Reshaping a minibinder against a DUF2505 protein

The surface covered by this binder was largely hydrophobic: a stretch of leucines, valines, prolines and phenylalanines drawn from strands, loops and helices, with glutamates and glutamines along its edges. It belonged to a DUF2505 domain-containing protein from Nigerium.

Target sequence: MKLTARHHFKASPDRVLAMLTDPAFLAHACERLGAHSHEVTVDGEASGSPTTSTRAVVEAPSEVSRFIGKTLTVVQTVAWGPRTASGGRDGRLDIAVPGLPVTLTGAAALSGTDAETSIDYDGELTVNVPFVGRQIEEQAAPEITGVLNSQQAIGEEWLATH

Starting binder: MKKYFEKFSDIDVTPEDVREMMKTIKKFYEKNNGANPAELLLFFIPVLTLAAANGMSEELYQEVFDFYKELRKQ

The two are predicted to dock like this:
Amino acid sequence: MKLTARHHFKASPDRVLAMLTDPAFLAHACERLGAHSHEVTVDGEASGSPTTSTRAVVEAPSEVSRFIGKTLTVVQTVAWGPRTASGGRDGRLDIAVPGLPVTLTGAAALSGTDAETSIDYDGELTVNVPFVGRQIEEQAAPEITGVLNSQQAIGEEWLATH
Amino acid sequence: MKKYFEKFSDIDVTPEDVREMMKTIKKFYEKNNGANPAELLLFFIPVLTLAAANGMSEELYQEVFDFYKELRKQ
């Protein structure tokens, strides 16, 4: 299922990328979104081609945990390319839940001016469950978009205070 | 698909286990005032994955999904 989102920030592309590759911001976003615990890794400098990896741990309800273990882990990886000629960035987004048949894979395009940045997300949500996989994708798409929009709001607050 | 089910291929569940899991998720969601619909989905996907790994009927898959949809409305 195709999924798109567009985010806006009142900051330069360089400030927005610095935030999106800042381990402190990524950890803060996990906490604000309700993760029980998290692990954040950033490889490379923001001036180059950084890659971020965020593991957010969510506790499972007791009866569910009897069969699948105590926790589920959501893994988000973003691989940013070098600065483009226009001053933006192209990124590759991967979200998965290890052991479950759900993935979101796609692109992020960061562009803007010294005063304003837009990020365009374009992805493919796949839920490989028999009979109802498409129906789950249709229900999940607005929820995933809602989480992405919450990350934008958290990012706007972060930039206003940092 | 086969790669995604390897983790659960050795876990035996019955239709009654699936329904019990759904009841537990409902209680959890109600205690948290339905404040996190994305988390609700995150817990239903494992239930559907276990049903798939155990070769359960199309009717049970639809029952689980319909239960999710009704819970979302509350």
């Amino acid at each position: 299922m195709k999924l798109t989102a567009r985010h806006h920030f009142k900051a330069s592309p360089d400030r927005v990328l610095a935030m999106l590759t800042d381990p402190a911001f990524l950890a803060h976003a996990c906490e604000r979104l309700g993760a029980h615990s998290h692990e954040v890794t950033v490889d490379g400098e923001a001036s180059g081609s950084p890659t971020t990896s965020t593991r957010a741990v969510v506790e499972a309800p007791s009866e569910v945990s009897r069969f699948i273990g105590k926790t589920l882990t959501v893994v988000q990886t973003v691989a940013w390319g070098p600065r483009t000629a226009s001053g933006g960035r192209d990124g590759r987004l991967d979200i998965a839940v290890p052991g479950l048949p759900v993935t979101l894979t796609g692109a992020a395009a960061l562009s803007g001016t010294d005063a304003e940045t837009s990020i365009d997300y374009d992805g493919e949500l796949t839920v490989n469950v028999p009979f109802v996989g498409r129906q789950i994708e249709e229900q999940a798409a607005p929820e995933i978009t809602g989480v992405l929009n919450s990350q934008q709001a958290i990012g706007e607050e972060w930039l206003a205070t940092h | 698909m086969k790669k995604y089910f390897e983790k659960f291929s050795d876990i035996d569940v019955t239709p009654e286990d699936v329904r019990e899991m759904m009841k537990t998720i409902k209680k959890f969601y109600e205690k948290n005032n339905g404040a996190n619909p994305a988390e609700l989905l995150l817990f239903f996907i494992p239930v559907l994955t276990l049903a798939a790994a155990n070769g359960m009927s199309e009717e049970l898959y639809q029952e689980v999904f319909d239960f999710y949809k009704e819970l979302r409305k509350q």

The binder had 74 residues and four helices. Helix 3 lay across the middle of the site, helix 2 met the target from P61 to F67, and helix 4 followed it from P130 to E143. Every structure and every verdict on binding here came from computation, not experiment. In each trial, a script mutated the best binder so far, called the reference, and the variant was compared with it.

1. P46A raised predicted affinity sharply and became the reference. The proline, in helix 3, had touched target I68, L72 and L100. Alanine kept I68 and L100, while neighboring binder I45 gained target V127 and I136. Proline cannot donate a backbone hydrogen bond and tends to bend a helix, so alanine probably let this central helix settle more comfortably.

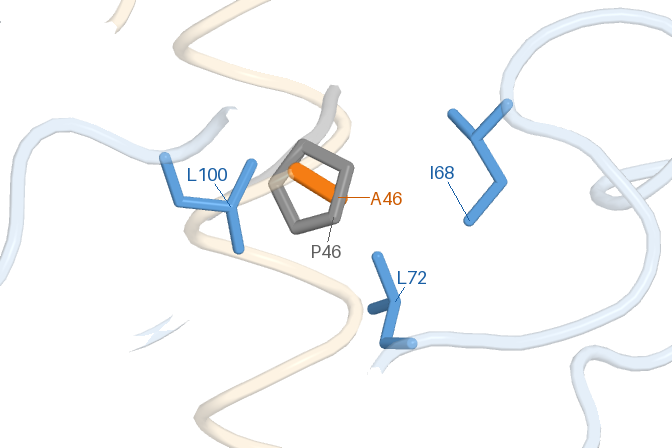
P46A beside target I68, L72 and L100, with the old side chain gray, the new one orange and target residues blue. Throughout, dashed lines are the polar contacts of just the one model drawn; the text goes by what most predictions agree on, which may be fewer bonds.

2. With T24V/E58K, computed binding held level, and the reference stayed. In helix 2, valine added target P61 and V64 to threonine's contact with E63, but binder I25 lost V64. In helix 4, lysine met target F131 just as glutamate had, suggesting that charge mattered little there.

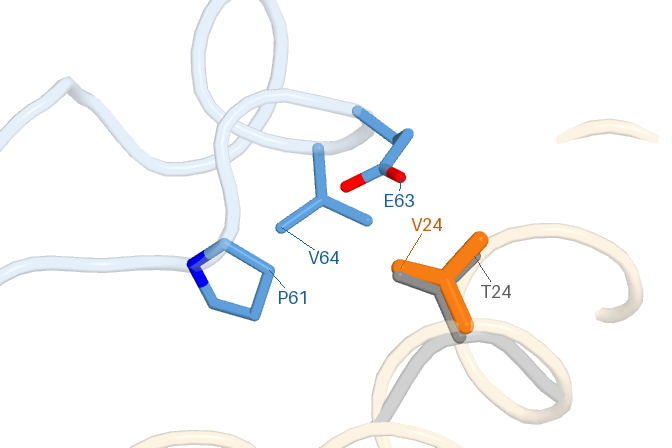
T24V with target P61, E63 and V64.

3. T24I/L48Q/F65N left predicted affinity about the same and was not kept. Isoleucine added target V64, while glutamine, in helix 3, retained target V129 and I136 but lost V132. In helix 4, asparagine exchanged phenylalanine's broad packing for hydrogen bonds to target Q135 and Q139. These may have offset the lost hydrophobic contact.

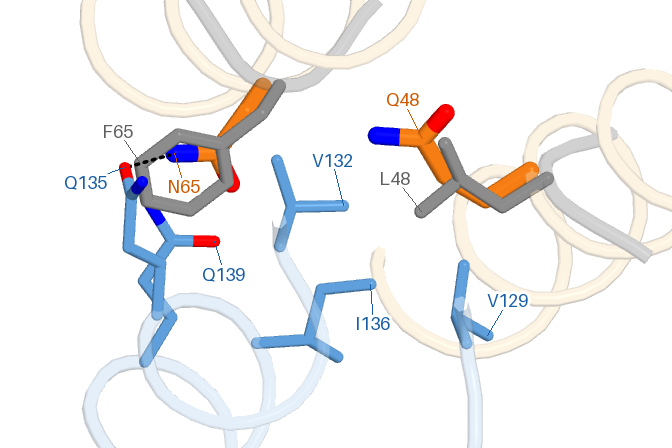
F65N and L48Q with target V129, V132, Q135, I136 and Q139.

4. F28A/A52D/Y68A was inferior by the score and was dropped. Alanine at 28, in helix 2, still reached target P61, and aspartate, in helix 3, still met target P130, but alanine at 68, in helix 4, lost target Q139. Removing aromatic rings or placing a charge against proline could each have hurt.

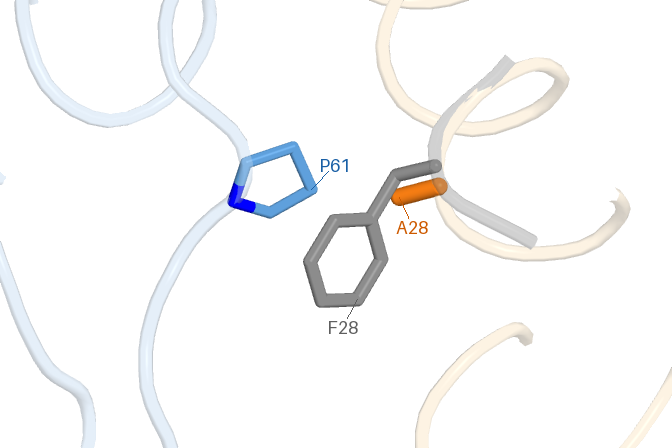
F28A next to target P61.

5. Predicted affinity fell with F43Q, so the reference stood. This helix 3 phenylalanine had covered target V58, E59, A60, P61 and L72. Glutamine hydrogen-bonded to the E59 backbone and kept A60 and P61, but let go of V58 and L72. The new bond apparently could not replace a ring spread over nonpolar surface.

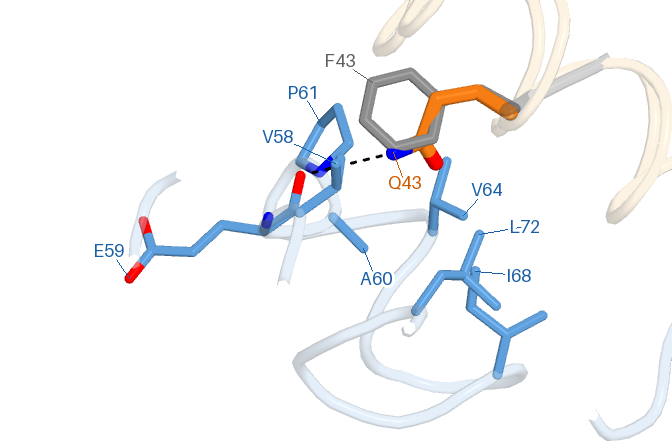
F43Q among target V58, E59, A60, P61 and L72.

6. Q62T made no real difference to computed binding and was set aside. The helix 4 glutamine had only grazed target V132 and Q135, and threonine grazed V132 alone. So peripheral a position probably had little to lose.

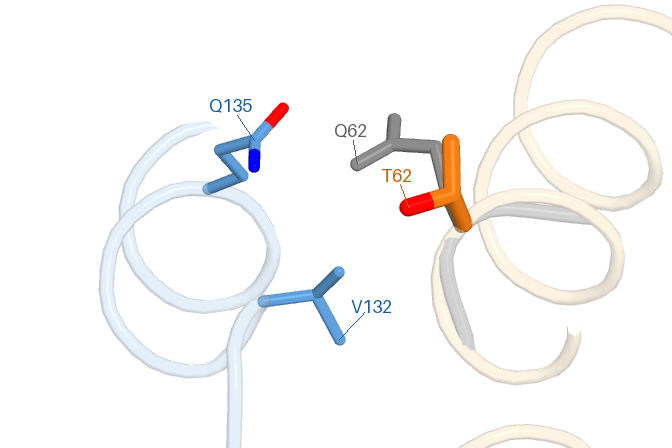
Q62T near target V132 and Q135.

7. L50W/Y68F/R72S sent computed binding far down and was rejected. In helix 3, tryptophan kept leucine's contact with target F67 but lost I68. In helix 4, phenylalanine still met target Q139, while serine traded arginine's salt bridge with target E143 for a hydrogen bond to Q139. The broken charge pair and the bulky tryptophan were both plausible causes.

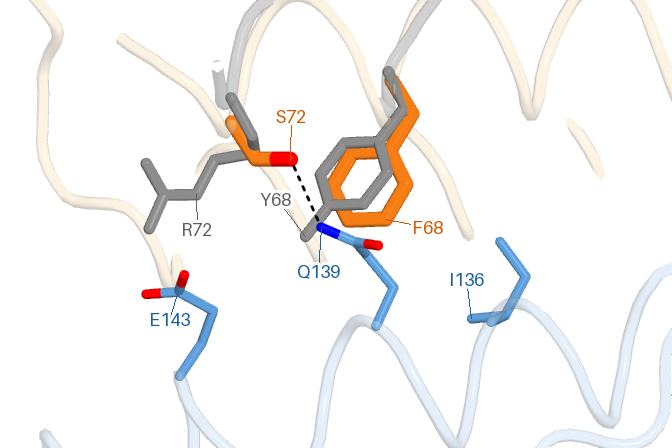
Y68F and R72S with target I136, Q139 and E143.

8. L41W/E58M was much less likely to bind, by the model, and was discarded. Tryptophan, in helix 3, extended leucine's contact with target A140 to E143 and I144, and methionine shifted from target F131 to V132. Meanwhile binder I45 lost target V127, and binder L48 lost target V129 and V132. The large ring may have pried helix 3 away from that patch, though neither mutation was tried alone.

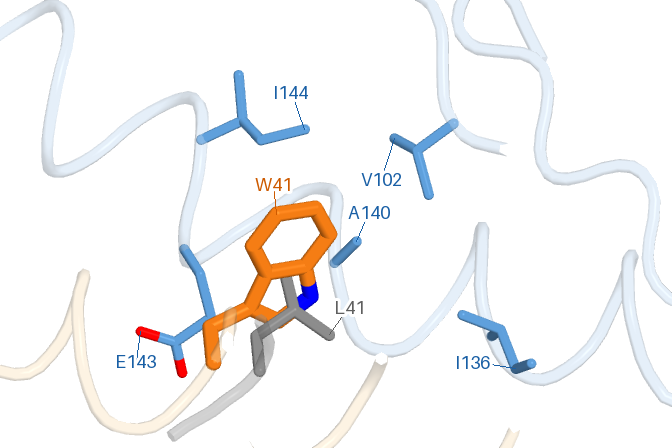
L41W with target I136, A140, E143 and I144.

9. Predicted affinity increased with F28W/Y61F, which became the reference. Tryptophan stayed against target P61, and phenylalanine, in helix 4, kept tyrosine's contacts with target P130, F131 and V132. Elsewhere, binder K7 gained a hydrogen bond to the target I68 backbone, and binder T24 reached target V64. A wider ring over proline, or one less hydroxyl beside a greasy loop, might have helped, but the contacts did not say which.

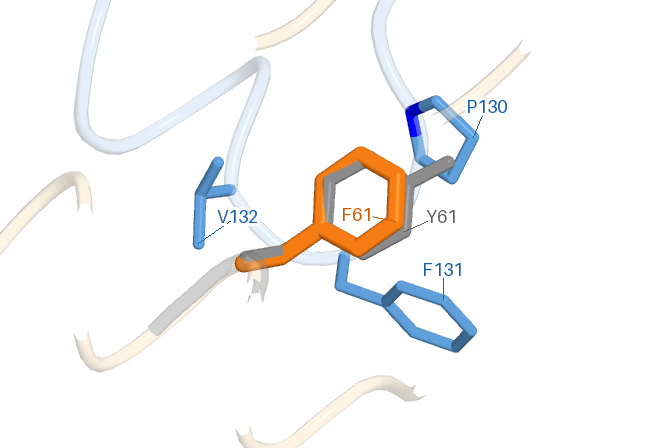
Y61F against target P130, F131 and V132.

10. F5Y/M21A scored about level with the reference, which remained in place. In helix 1, phenylalanine had no stable target contact, and tyrosine merely brushed target G99 and N128. In helix 2, alanine kept target F67 but gave up methionine's contact with V64, seemingly an affordable loss here.

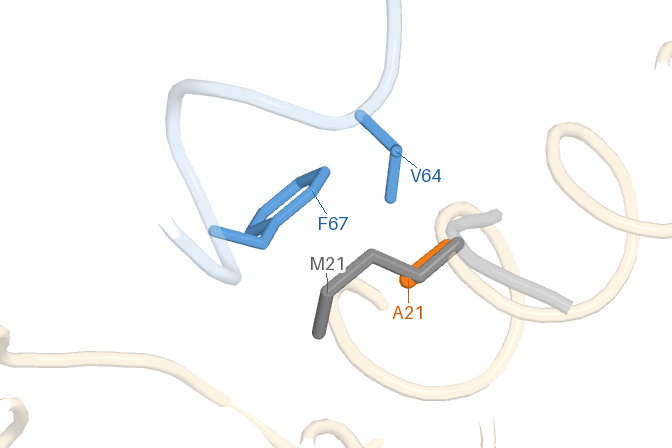
M21A with target V64 and F67.

11. Computed binding barely moved with V13K/T24N, and neither mutation was kept. Valine, in the loop before helix 2, had touched target F67, whereas lysine found no lasting partner. Asparagine met target E63 in place of threonine's V64. Binder I11 and D17 may have covered F67 well enough without the valine.

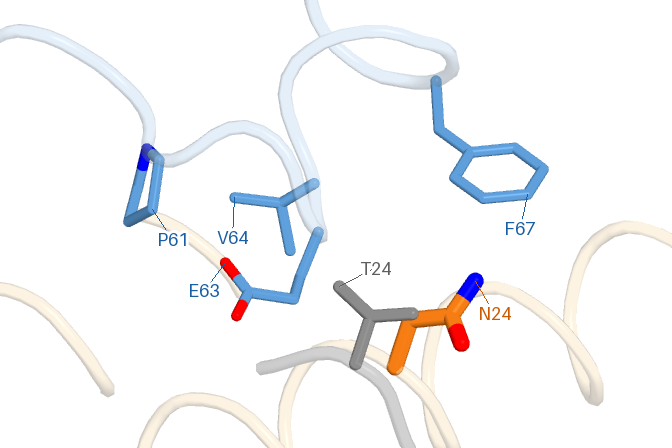
T24N with target P61, E63, V64 and F67.

12. F8Y/A35K/K73S proved superior by the score and became the reference. In the loop after helix 1, tyrosine preserved the ring's contacts with target I68 and L100 and added a hydrogen bond to the I68 backbone, while binder K7 lost its own bond there. Positions 35, in a loop, and 73, in helix 4, made no stable target contact before or after. Tyrosine offered the most visible explanation, but indirect effects from the other two could not be excluded.

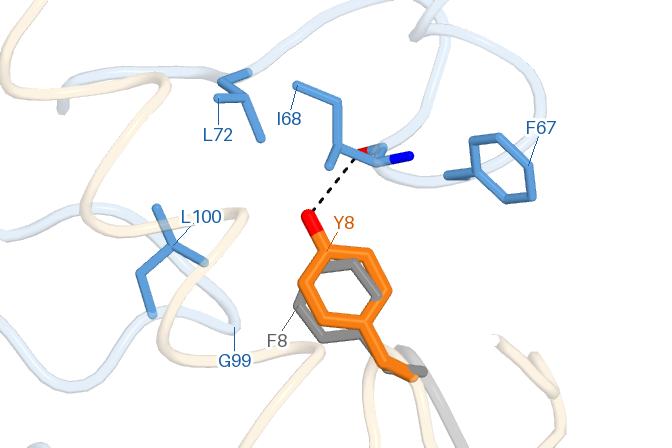
F8Y with target F67, I68, G99 and L100.

13. M21A/F43Q decreased predicted affinity and was dropped. Alanine lost methionine's hold on target V64 and F67, only skimming E63 and V64. Glutamine again bonded to the target E59 backbone, but of the ring's packing it retained only P61. Binder Y8 also lost its hydrogen bond. Since F43Q had hurt on its own, it was the likelier cause.

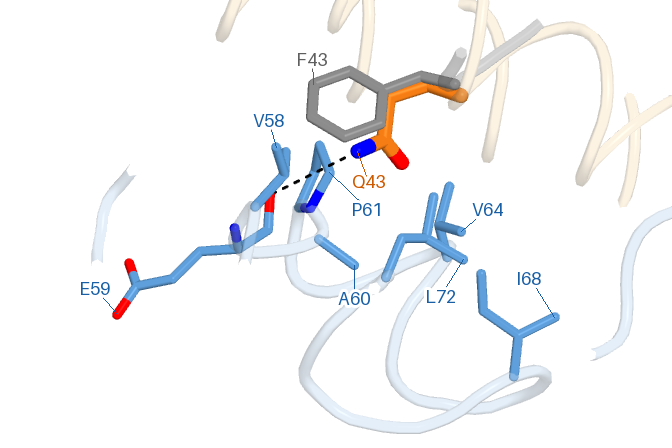
F43Q with target V58, E59, A60, P61 and L72.

14. L41M/L48F left the model's verdict essentially unchanged, and the reference stayed. Methionine added target I136 and Q139 to leucine's A140 contact, and phenylalanine met the same target V129, V132 and I136 as its predecessor. Binder I45 lost target V127 and binder F65 lost target V132, so the extra bulk seemed to redistribute packing without improving it.

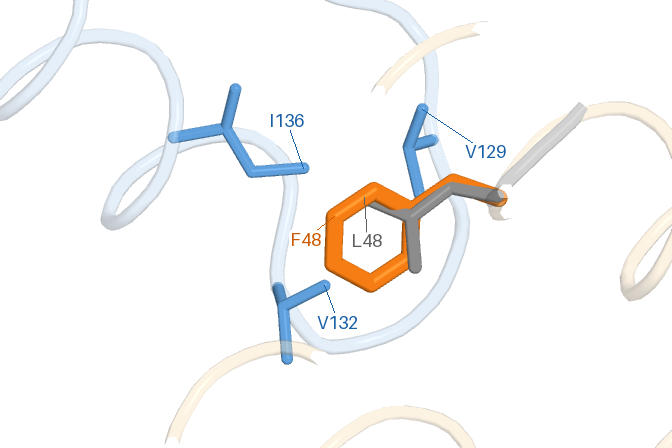
L48F against target V129, V132 and I136.

15. Computed binding went down with E39L, which was not kept. Leucine touched target V58 from helix 3, just as glutamate had, so the local contacts did not explain the drop. Farther away, binder Y8 lost its hydrogen bond and its contact with target L100, and binder K7 lost target G99, hinting that the binder had shifted.

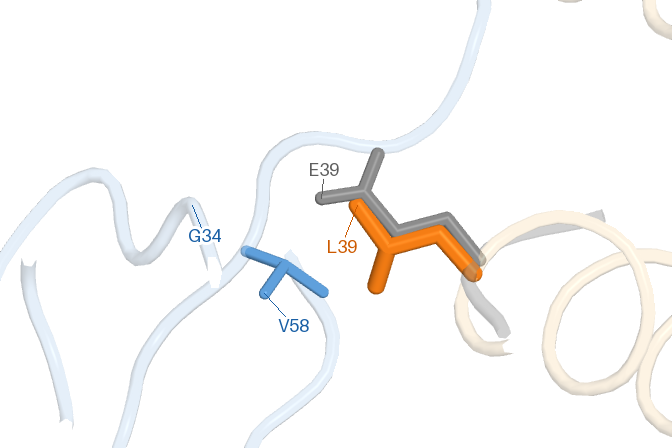
E39L near target G34 and V58.

16. F5Y/E39L/F43Q was less likely to bind, by the model, and the reference held. Tyrosine only grazed target P130, leucine hardly reached target V58, and glutamine kept just target P61, without a bond to E59. Binder L42 lost V58 too, leaving that strand poorly covered. The result agreed with the separate declines for E39L and F43Q.

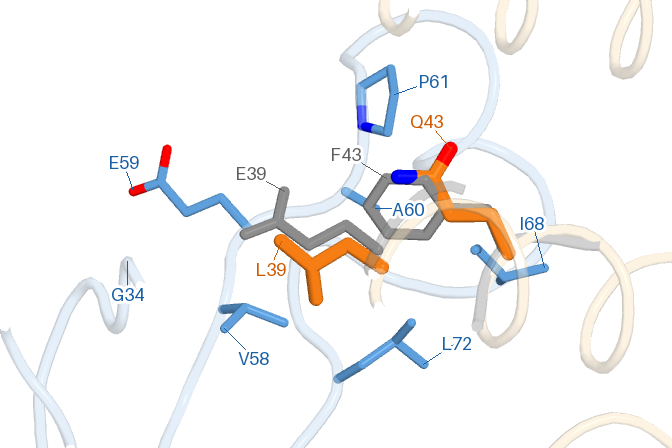
F43Q and E39L with target V58, E59, A60, P61 and L72.

17. With V47F, predicted affinity neither rose nor fell appreciably, so valine stayed. The larger helix 3 side chain turned a glancing contact with target I68 into a firm one. Binder I45 and L48 lost target I136 while binder L41 and Y68 gained it, and these changes may simply have balanced out.

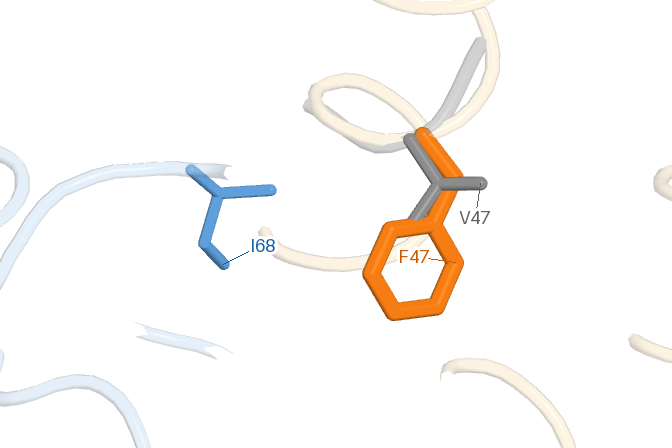
V47F beside target I68.

18. Predicted affinity fell steeply with L42M/T49Y/Y68E, which was rejected. In the reference, binder L42 had nestled against target V58, L72 and V97, binder T49 against target L100 and P101, and binder Y68 against target Q139. The model could not place the variant reliably, so its contacts were unknown. Tyrosine might have crowded the middle of the interface, or glutamate might have been repelled by target E143, but both ideas were conjecture.

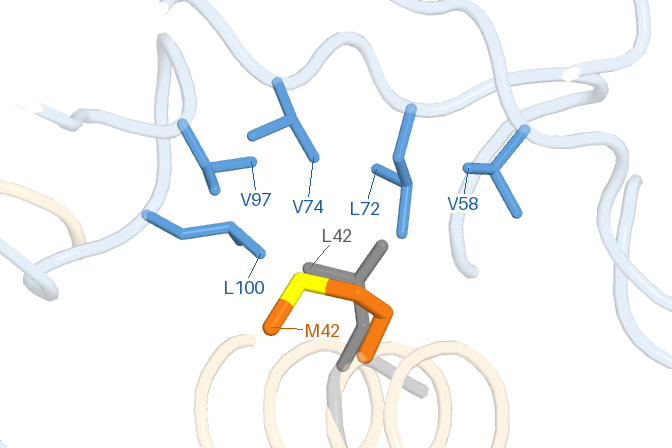
L42M, laid onto the reference's pose, with target V58, L72, V74, V97 and L100.

The best design overall came from trial 12 and carried F8Y/F28W/A35K/P46A/Y61F/K73S. Its predicted affinity was far above that of the starting binder, and its interface was modelled with confidence.

Final binder: MKKYFEKYSDIDVTPEDVREMMKTIKKWYEKNNGKNPAELLLFFIAVLTLAAANGMSEELFQEVFDFYKELRSQ

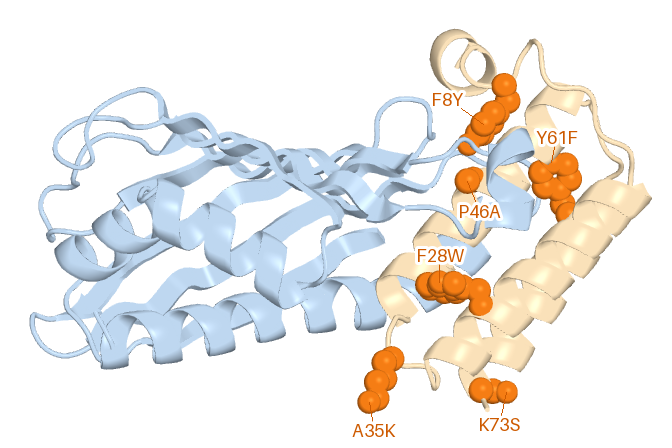
The final complex, with the target pale blue, the binder pale orange and side chains that differ from the start as orange spheres.

For this target, the predictions favor a regular, mostly hydrophobic helix 3 at the center of the interface. The clearest preferences are alanine over proline at binder position 46, facing target I68 and L100, and phenylalanine over glutamine at 43, spanning target V58 to P61 and L72. Aliphatic L42 and I45 and the compact T49 complete the binder's core.

Around that core, the favored design has aromatic rings at 28, against target P61, and at 61, against target P130 to V132. Tyrosine at 8 combines packing with a hydrogen bond to the target I68 backbone, and arginine at 72 pairs with target E143. These preferences are less certain, because each rests on mutations made in groups. Binder positions 24, 47, 48 and 62 appear more forgiving.

The predictions argue against glutamine at 43 and leucine in place of glutamate at 39. More tentatively, they discourage tryptophan at 41 or 50, tyrosine at 49, and the loss of the ring at 68 or the arginine at 72. Larger side chains and added contacts were not enough by themselves to raise computed binding.